The target was an ANTAR domain-containing protein from Acidobacteriota, and the sequence used may represent just one domain of it. The binding site was largely helical, with many arginines set among hydrophobic and acidic side chains.

Target sequence: MEEALKPRPTQEEIDEESRRMRQLRISVELALGVIAQGQLNYEQAVELLQATRRCALELFPGKERAFDLIIQPRFRRLMNEIYRVQ

The binder was an antibody Fv, with residues numbered sequentially along each chain rather than by an antibody convention.

Starting heavy and light chains: VH: EVQLVESGGGVVQPGRSLRLSCAASGFTFDDAGMHWVRQAPGKGLEWVAVIDEFDGTTYYADSVKGRFTISRDNSKSTLYLQMNNLRAEDTAVYYCAREDFGPSLSSPFGPSYFIYWGQGTLVTVSS VL: QSVLTQPPSVSAAPGQKVTISCSGSSSNIGSLGISWYQQLPGTAPKLLIYDNSSRSSGIPDRFSGSKSGTSATLGITGLQTGDEADYYCGTFDLSLDSLVFGGGTKLTVL

A model of the two together, with the target as the first chain:
């Protein structure tokens, strides 16, 4: 049976999570910046998003929902701004 | 003008099913992630589910997972929530909401928020 | 019992200022942006503030947001009777792996 609440993290665990969050932030900002330059086609932008997602999930295994609700929407909005014409 | 209109609420007995609809207009429905958020009478807001516009990926709050199914029909610009095995604690006003985000380059760690909400549809689960 | 704690109620006179707090943890407010919603009686929520301090379109500048550490604050100046409503903070919680809202704060304008 899965625990309803997780144990309170140690300070060392908090510090490591903070380091991984900074690594992820940098990777995400770089990827968004590359897409924003407008040099990629849509398929290449999708591939970069997917690569960023894979890297994020290596840093935070099991956090697909968090990525999809926090980070991926930024990519989708930016890609809609660049590649959608109406 | 963006509009979201929920329907399908009503009074049902525990264990029964109900299907909610949310008709969308005023924006390109196919381009937006869509959520359900509920509010029990006299209580606060609770996120229920999301379906994205990308590949139809869905996520559910633990309280409804396995009982509720979110879906969308882009040809009708309509969002659905199939609610099975309803319980008294599912009693709430159910809102559909369009997923929105801040500027893509300003803060990559800003979670989804909701600018556009429907007016809600009441689901009452009572013996 | 939200992981985001808000006072149940606050009150102030017309023309005054009020603040509404939202206390969280490193798994939510400490790591991620926060939003604020106003819910007038009998209506759907309305977004006031996103990404900690950015006002949604059409929201007057007497509404402001800020964040420090694991807490966020909604400020409302020049209170009007029409501001009487329930106010909710919202964000994502990394431990619960879910979008979360505060329990809400009822603002009374006396």
């Amino acid at each position: 049976m899965e625990e309803a609440l997780k144990p309170r993290p140690t300070q060392e665990e908090i510090d490591e999570e903070s380091r991984r969050m900074r690594q992820l932030r940098i990777s995400v900002e770089l990827a968004l910046g590359v897409i924003a330059q407008g040099q990629l086609n849509y398929e290449q932008a999708v591939e970069l998003l997917q690569a960023t997602r894979r890297c994020a999930l290596e840093l935070f295994p099991g956090k697909e929902r968090a990525f999809d609700l926090i980070i991926q929407p930024r990519f989708r909005r930016l890609m809609n701004e660049i590649y959608r014409v109406q | 003008e963006v509009q979201l209109v929920e329907s399908g609420g009503g009074v049902v007995q525990p264990g029964r099913s109900l299907r909610l609809s949310c008709a969308a207009s005023g924006f390109t429905f196919d381009d937006a992630g869509m959520h359900w958020v509920r509010q029990a009478p006299g209580k606060g807001l609770e996120w229920v589910a999301v379906i994205d516009e990308f590949d139809g990926t869905t996520y559910y709050a633990d309280s409804v997972k396995g009982r509720f199914t979110i879906s969308r029909d882009n040809s009708k610009s309509t969002l659905y929530l199939q609610m099975n095995n309803l319980r008294a604690e599912d009693t709430a006003v159910y809102y559909c909401a369009r997923e929105d985000f801040g500027p893509s380059l300003s803060s990559p760690f800003g979670p989804s928020y909701f600018i556009y909400w429907g007016q809600g549809t009441l689901v009452t689960v009572s013996s | 019992q939200s992981v985001l704690t808000q006072p149940p109620s606050v009150s102030a006179a017309p023309g005054q200022k009020v603040t509404i707090s939202c206390s969280g943890s490193s798994s939510n407010i400490g790591s991620l942006g926060i939003s604020w919603y106003q819910q007038l009686p009998g209506t759907a929520p309305k977004l006031l503030i996103y990404d900690n301090s950015s006002r949604s379109s059409g929201i007057p500048d007497r509404f402001s947001g800020s964040k420090s550490g694991t807490s966020a604050t909604l400020g409302i100046t020049g209170l009007q009777t029409g501001d009487e409503a329930d106010y909710y903070c919202g964000t994502f919680d990394l431990s619960l792996d879910s979008l979360v809202f505060g329990g809400g704060t009822k603002l009374t304008v006396l």

Nothing here was measured: the structures and every effect on binding came from a prediction model and are, at best, plausible guesses.

In the starting model, heavy CDR-H3 reached across target Leu24, Arg25, Ile71, Pro73, Arg74 and Arg77. Heavy CDR-H2 met target Arg65, Asp68, Leu69 and Arg76, while heavy Asp31 formed a salt bridge with target Arg84. The light chain covered target Lys63, Arg65, Ala66, Leu69 and Ile70. Each mutant was compared with its parent, the best design up to that point.

Light D97P, in CDR-L3, was computed to be unfavorable. Light Asp97 had rested against target Arg65 and hydrogen-bonded to it through the backbone, and proline kept only the packing. The pose shifted: heavy Val50 left target Leu69, heavy Phe101 lost its backbone hydrogen bond to target Arg77, and the salt bridge with target Arg76 passed from heavy Glu53 to heavy Asp55. Proline restricts the backbone and carries no charge, either of which may have suited this loop poorly beside an arginine. The replacement was dropped.

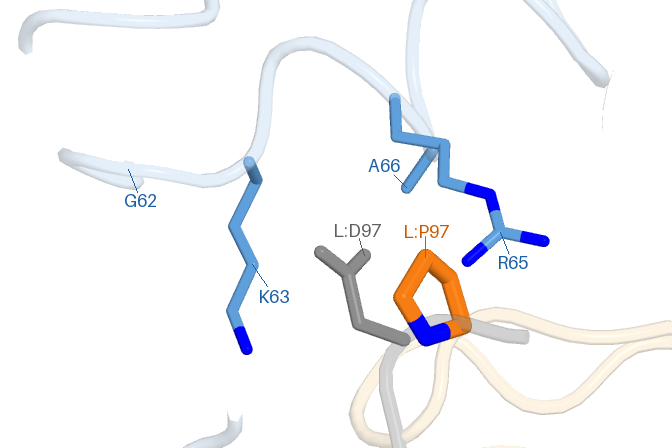
Light D97P beside target Lys63, Arg65 and Ala66, with the old side chain gray, the new one orange and target residues blue. The close-ups each come from a single predicted structure, whose polar contacts are dashed; the text counts only contacts that most of the models share.

With heavy E53G, in CDR-H2, computed binding stayed about level. The glutamate had lain against target Arg76 and formed a salt bridge with it, whereas glycine made no lasting contact. Heavy Pro108 also came away from target Glu29. The bridge was apparently dispensable, perhaps because an exposed ion pair gains little over the same charges in water. The parent was retained.

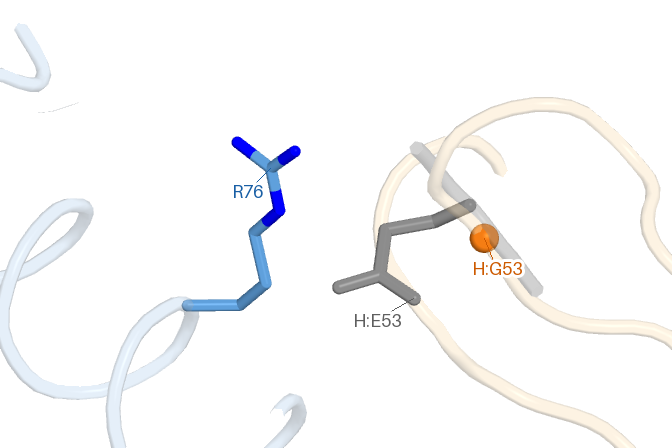
Heavy E53G and target Arg76.

Heavy S104I, in CDR-H3, was computed to be neutral. Serine had hydrogen-bonded to the backbone of target Arg74 and touched target Leu78. Isoleucine gave up that bond but spread over target Leu32, Arg74, Arg77 and Leu78. Elsewhere, light Asp97 gained a hydrogen bond to the backbone of target Ala66, and heavy Phe101 lost its bond to target Arg77. The gains and losses may have canceled, and serine stayed.

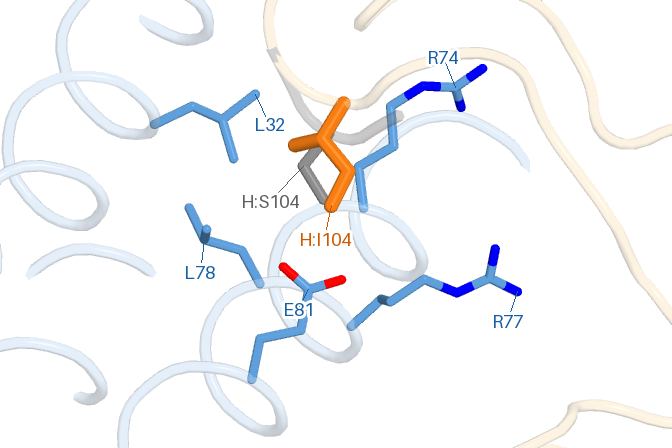
Heavy S104I among target Leu32, Arg74, Arg77, Leu78 and Glu81.

Light S98D, in CDR-L3, made no appreciable difference to computed binding. Serine had only grazed target Arg65, and aspartate formed a salt bridge with it. The charges were complementary, but pairing them means shedding bound water, a cost that may have consumed the benefit. The aspartate was not kept.

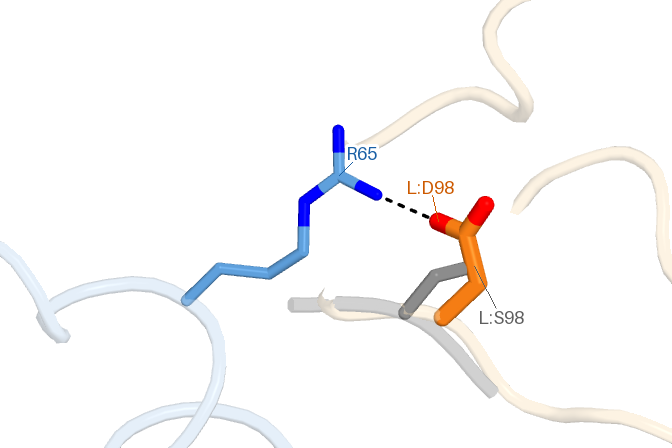
Light S98D next to target Arg65.

Computed binding was also essentially unchanged by heavy D52T, in CDR-H2. The aspartate had just brushed target Gln72, threonine held no contact, and heavy Ser104 newly settled against target Arg74. Position 52 seemed to contribute little in this parent, which remained in place.

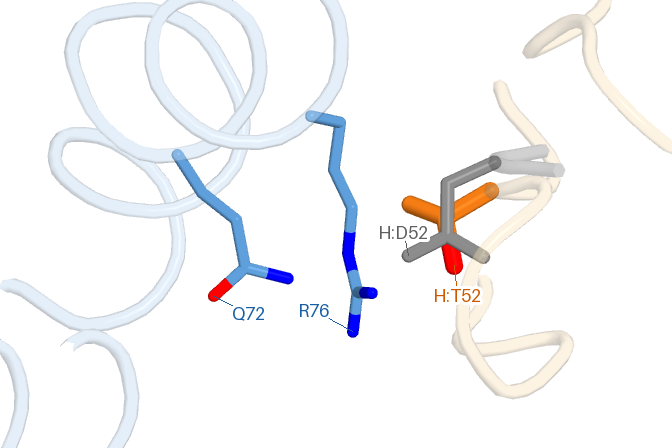
Heavy D52T near target Gln72 and Arg76.

Heavy F101L, in CDR-H3, was computed to be favorable. Phenylalanine had packed against target Pro73 and made a backbone hydrogen bond to target Arg77. Leucine preserved both and also nestled against target Arg74 and Arg77, while light Asp97 gained a hydrogen bond to the backbone of target Ala66. Arginine has a nonpolar stem below its charged tip, and a branched aliphatic side chain probably fitted between these stems better than a flat ring. This mutant became the parent.

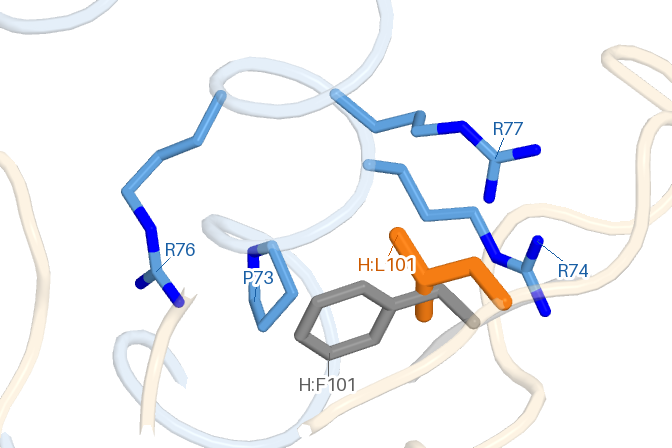
Heavy F101L with target Pro73, Arg74, Arg76 and Arg77.

Heavy P108I, further along CDR-H3, left computed binding about where it was. In this parent the proline lay on target Val28, and isoleucine extended that contact to target Arg25 and Glu29. Heavy Asp30 also picked up a backbone hydrogen bond to target Arg84. The wider contact brought no evident benefit, so proline was retained.

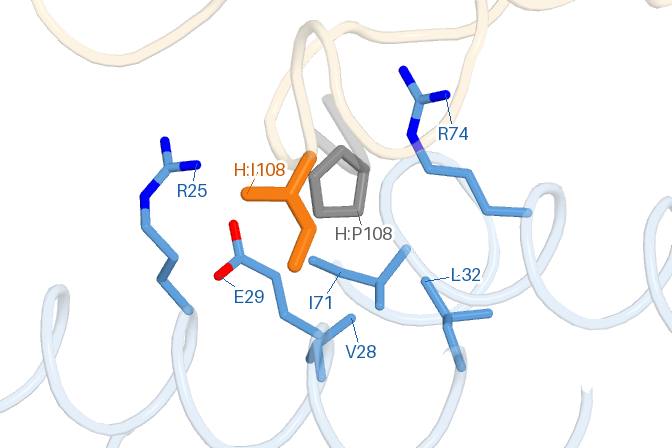
Heavy P108I facing target Arg25, Val28, Glu29, Leu32, Ile71 and Arg74.

Computed binding went down with heavy D100E, in CDR-H3. Neither aspartate nor glutamate held a steady contact with the target, so the contacts did not explain the loss. The charge was the same, but the extra methylene might have disturbed the loop's own shape. The replacement was discarded.

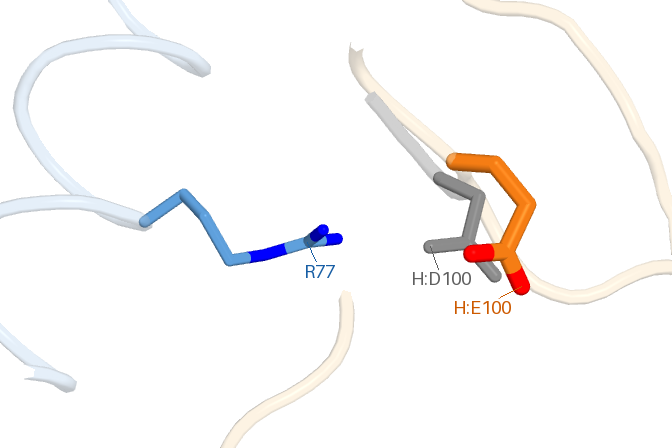
Heavy D100E in the vicinity of target Arg77.

For heavy P108R, the computed effect was negligible. Proline's contact with target Val28 disappeared, and the arginine instead made a backbone hydrogen bond to target Arg74, while heavy Asp52 came to rest on target Arg76. A positive charge might be expected to fare badly at such a basic site, but the new side chain seemed to stay clear of the target. The parent was unchanged.

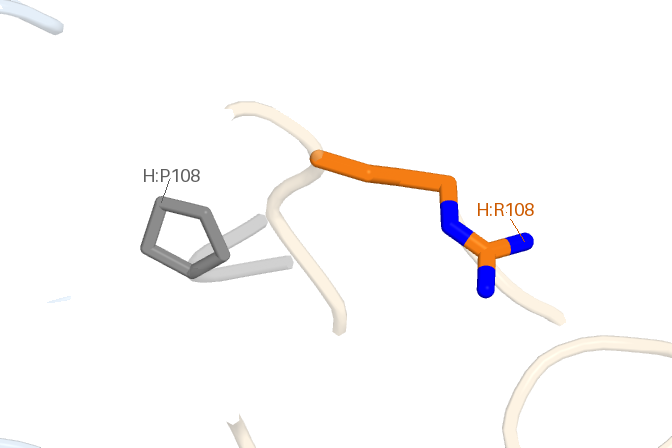
Heavy P108R with the old binder laid onto the new pose and no target residue close enough to be drawn.

Heavy F54M, in CDR-H2, raised computed binding. Phenylalanine had contacted target Leu49, Arg76 and Met79, and methionine kept Leu49 and Arg76. New contacts appeared elsewhere: heavy Asp52 on target Arg76, heavy framework Trp47 on target Arg65, and a backbone hydrogen bond from heavy Asp30 to target Arg84. The slimmer, flexible side chain may have let its neighbors sit closer while still covering the hydrophobic spot. Methionine was carried forward.

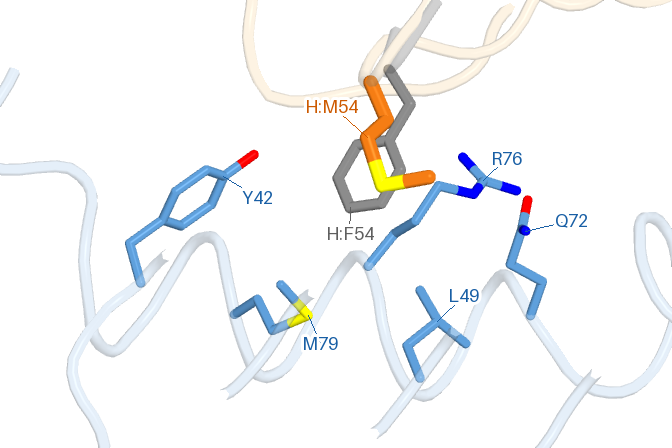
Heavy F54M amid target Tyr42, Leu49, Gln72, Arg76 and Met79.

The double mutant heavy L101P/F109W, both in CDR-H3, was computed to bind about as well as the parent. Proline only skimmed target Pro73 and Arg77, losing leucine's packing and backbone hydrogen bond. Tryptophan kept phenylalanine's contacts with target Leu24, Arg25 and Ile71, released Met21, and reached Val28 and Arg74. Heavy Pro103 moved onto target Pro73 and Arg74, and heavy Met54 onto target Gln72, while heavy Asp30 and Asp31 lost contacts with target Arg84 and Asn80, respectively. One replacement may have compensated for the other, but neither was tested alone, and neither was kept.

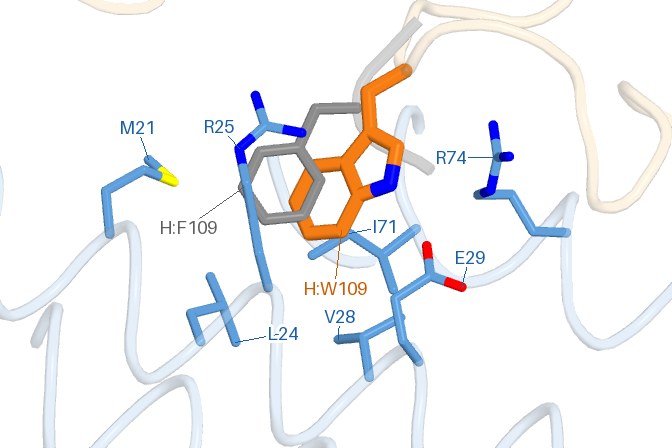
The heavy F109W replacement with target Met21, Leu24, Arg25, Val28, Ile71 and Arg74.

Computed binding went up with heavy L105T/G110E, also in CDR-H3. Position 105 had no lasting target contact in either this parent or the mutant. At 110, glycine's backbone hydrogen bond to target Arg74 gave way to a glutamate salt bridge. Around it, heavy Ser106 gained a hydrogen bond to target Arg74 and heavy Ser107 one to target Arg25, while heavy Pro108 traded a backbone bond to Arg74 for packing on Arg25. A salt bridge supported by neighboring hydrogen bonds was a plausible source of the gain, although threonine could also have helped shape the loop, and their effects could not be separated. Both entered the parent.

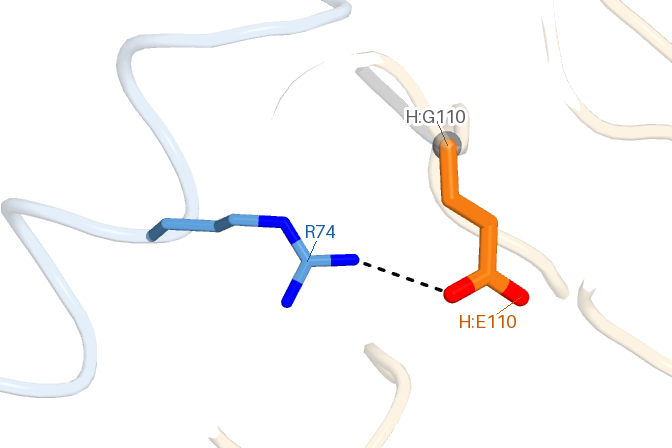
The heavy G110E replacement beside target Arg74.

Light L96I, in CDR-L3, had no real effect on computed binding. Neither isomer engaged the target steadily, although neighboring light Asp97 lost its hydrogen bond to the backbone of target Ala66. That bond appeared to matter little, and leucine stayed.

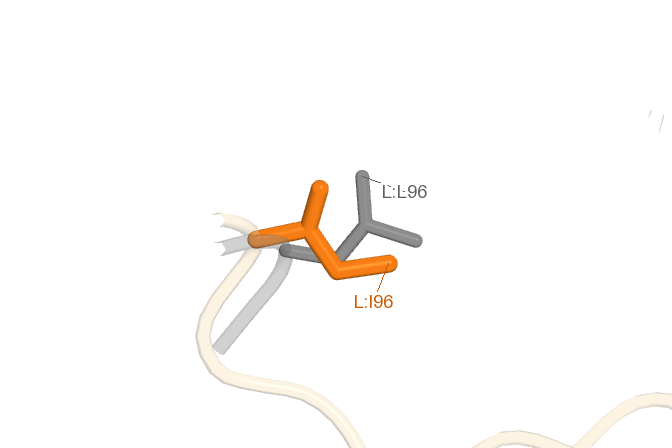
Light L96I, with no target residue near enough to be drawn.

Heavy L101F, which restored the starting residue, was computed to be strongly unfavorable. The ring touched target Pro73 and Arg77 but lacked leucine's packing on Arg74 and its backbone hydrogen bond to Arg77. Heavy Asp30, Asp52 and Glu53 lost contacts with target Arg84, Arg76 and Asn80, respectively. New hydrogen bonds from heavy Ser112 to the backbone of target Leu69, and packing of light Phe92 on target Arg65, evidently did not compensate. The result supported the idea that leucine fitted this spot better than a ring, and leucine remained.

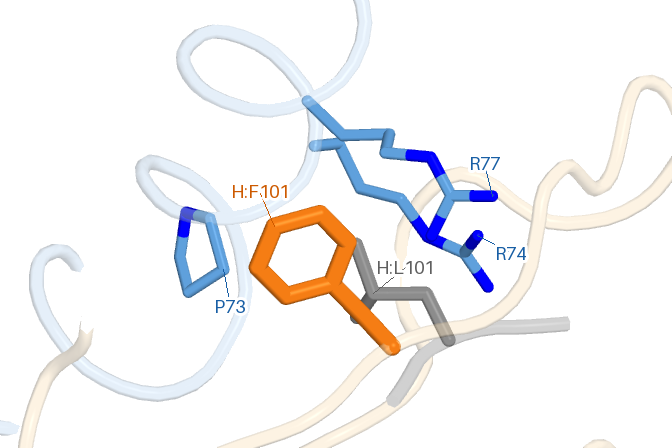
Heavy L101F against target Pro73, Arg74 and Arg77.

When heavy P108I was made in this newer parent, computed binding fell sharply. Isoleucine kept proline's packing on target Arg25 and Val28 and added Arg74, but heavy Ser107 lost its hydrogen bond to target Arg25, and heavy Trp47 left target Arg65. The same replacement had been neutral before heavy F54M/L105T/G110E was introduced. Proline's rigidity may have become important once the loop had to hold its new polar contacts in place, a reminder that tolerance depends on the surrounding sequence. Proline was kept.

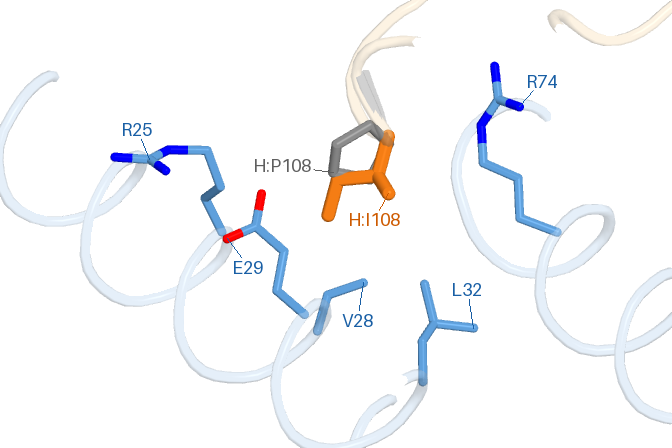
Heavy P108I alongside target Arg25, Val28, Glu29, Leu32 and Arg74.

The best design overall carried heavy F54M/F101L/L105T/G110E and the original light chain. It was computed to bind far better than the starting design, with a confidently predicted interface.

Final heavy and light chains: VH: EVQLVESGGGVVQPGRSLRLSCAASGFTFDDAGMHWVRQAPGKGLEWVAVIDEMDGTTYYADSVKGRFTISRDNSKSTLYLQMNNLRAEDTAVYYCAREDLGPSTSSPFEPSYFIYWGQGTLVTVSS VL: QSVLTQPPSVSAAPGQKVTISCSGSSSNIGSLGISWYQQLPGTAPKLLIYDNSSRSSGIPDRFSGSKSGTSATLGITGLQTGDEADYYCGTFDLSLDSLVFGGGTKLTVL

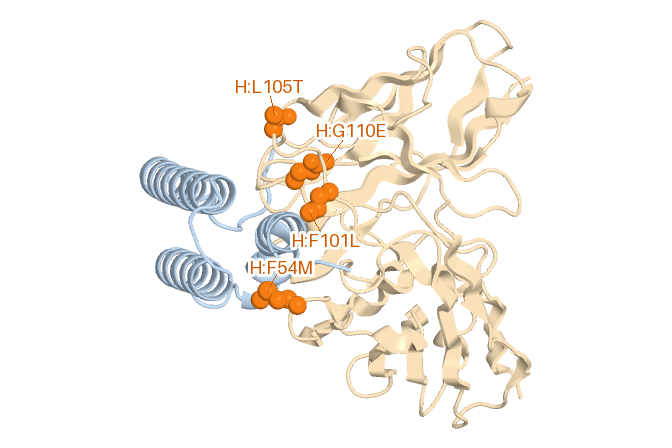
The whole final complex, with the target pale blue, the binder pale orange and side chains that differ from the start shown as orange spheres.

The predictions favored a binder that engaged both the stems and the tips of this target's arginines. The clearest preferences were for leucine at heavy 101, against target Pro73, Arg74 and Arg77, and for flexible, hydrophobic methionine at heavy 54, against target Leu49 and Arg76. They also favored glutamate at heavy 110, facing target Arg74, tested only together with threonine at heavy 105. In that setting, heavy 108 was best left as proline, beside the hydrogen-bonding heavy Ser106 and Ser107. Light 97 did better as aspartate than as proline next to target Arg65.

Other parts of the modelled interface were never varied alone, so their preferences were less certain. Heavy Phe109 covered target Met21, Leu24, Arg25 and Ile71, and light Phe92 covered target Ala66, Leu69 and Ile70. Heavy Tyr59 hydrogen-bonded to target Asp68, while heavy Asp31 and Glu99 paired with target Arg84 and Arg76.

The predictions argued against phenylalanine at heavy 54 or 101, proline at light 97, glutamate in place of heavy Asp100, and isoleucine at heavy 108 in the final loop. An added salt bridge or a larger side chain was not enough by itself; the favored replacements were those whose neighbors also gained contacts with the target.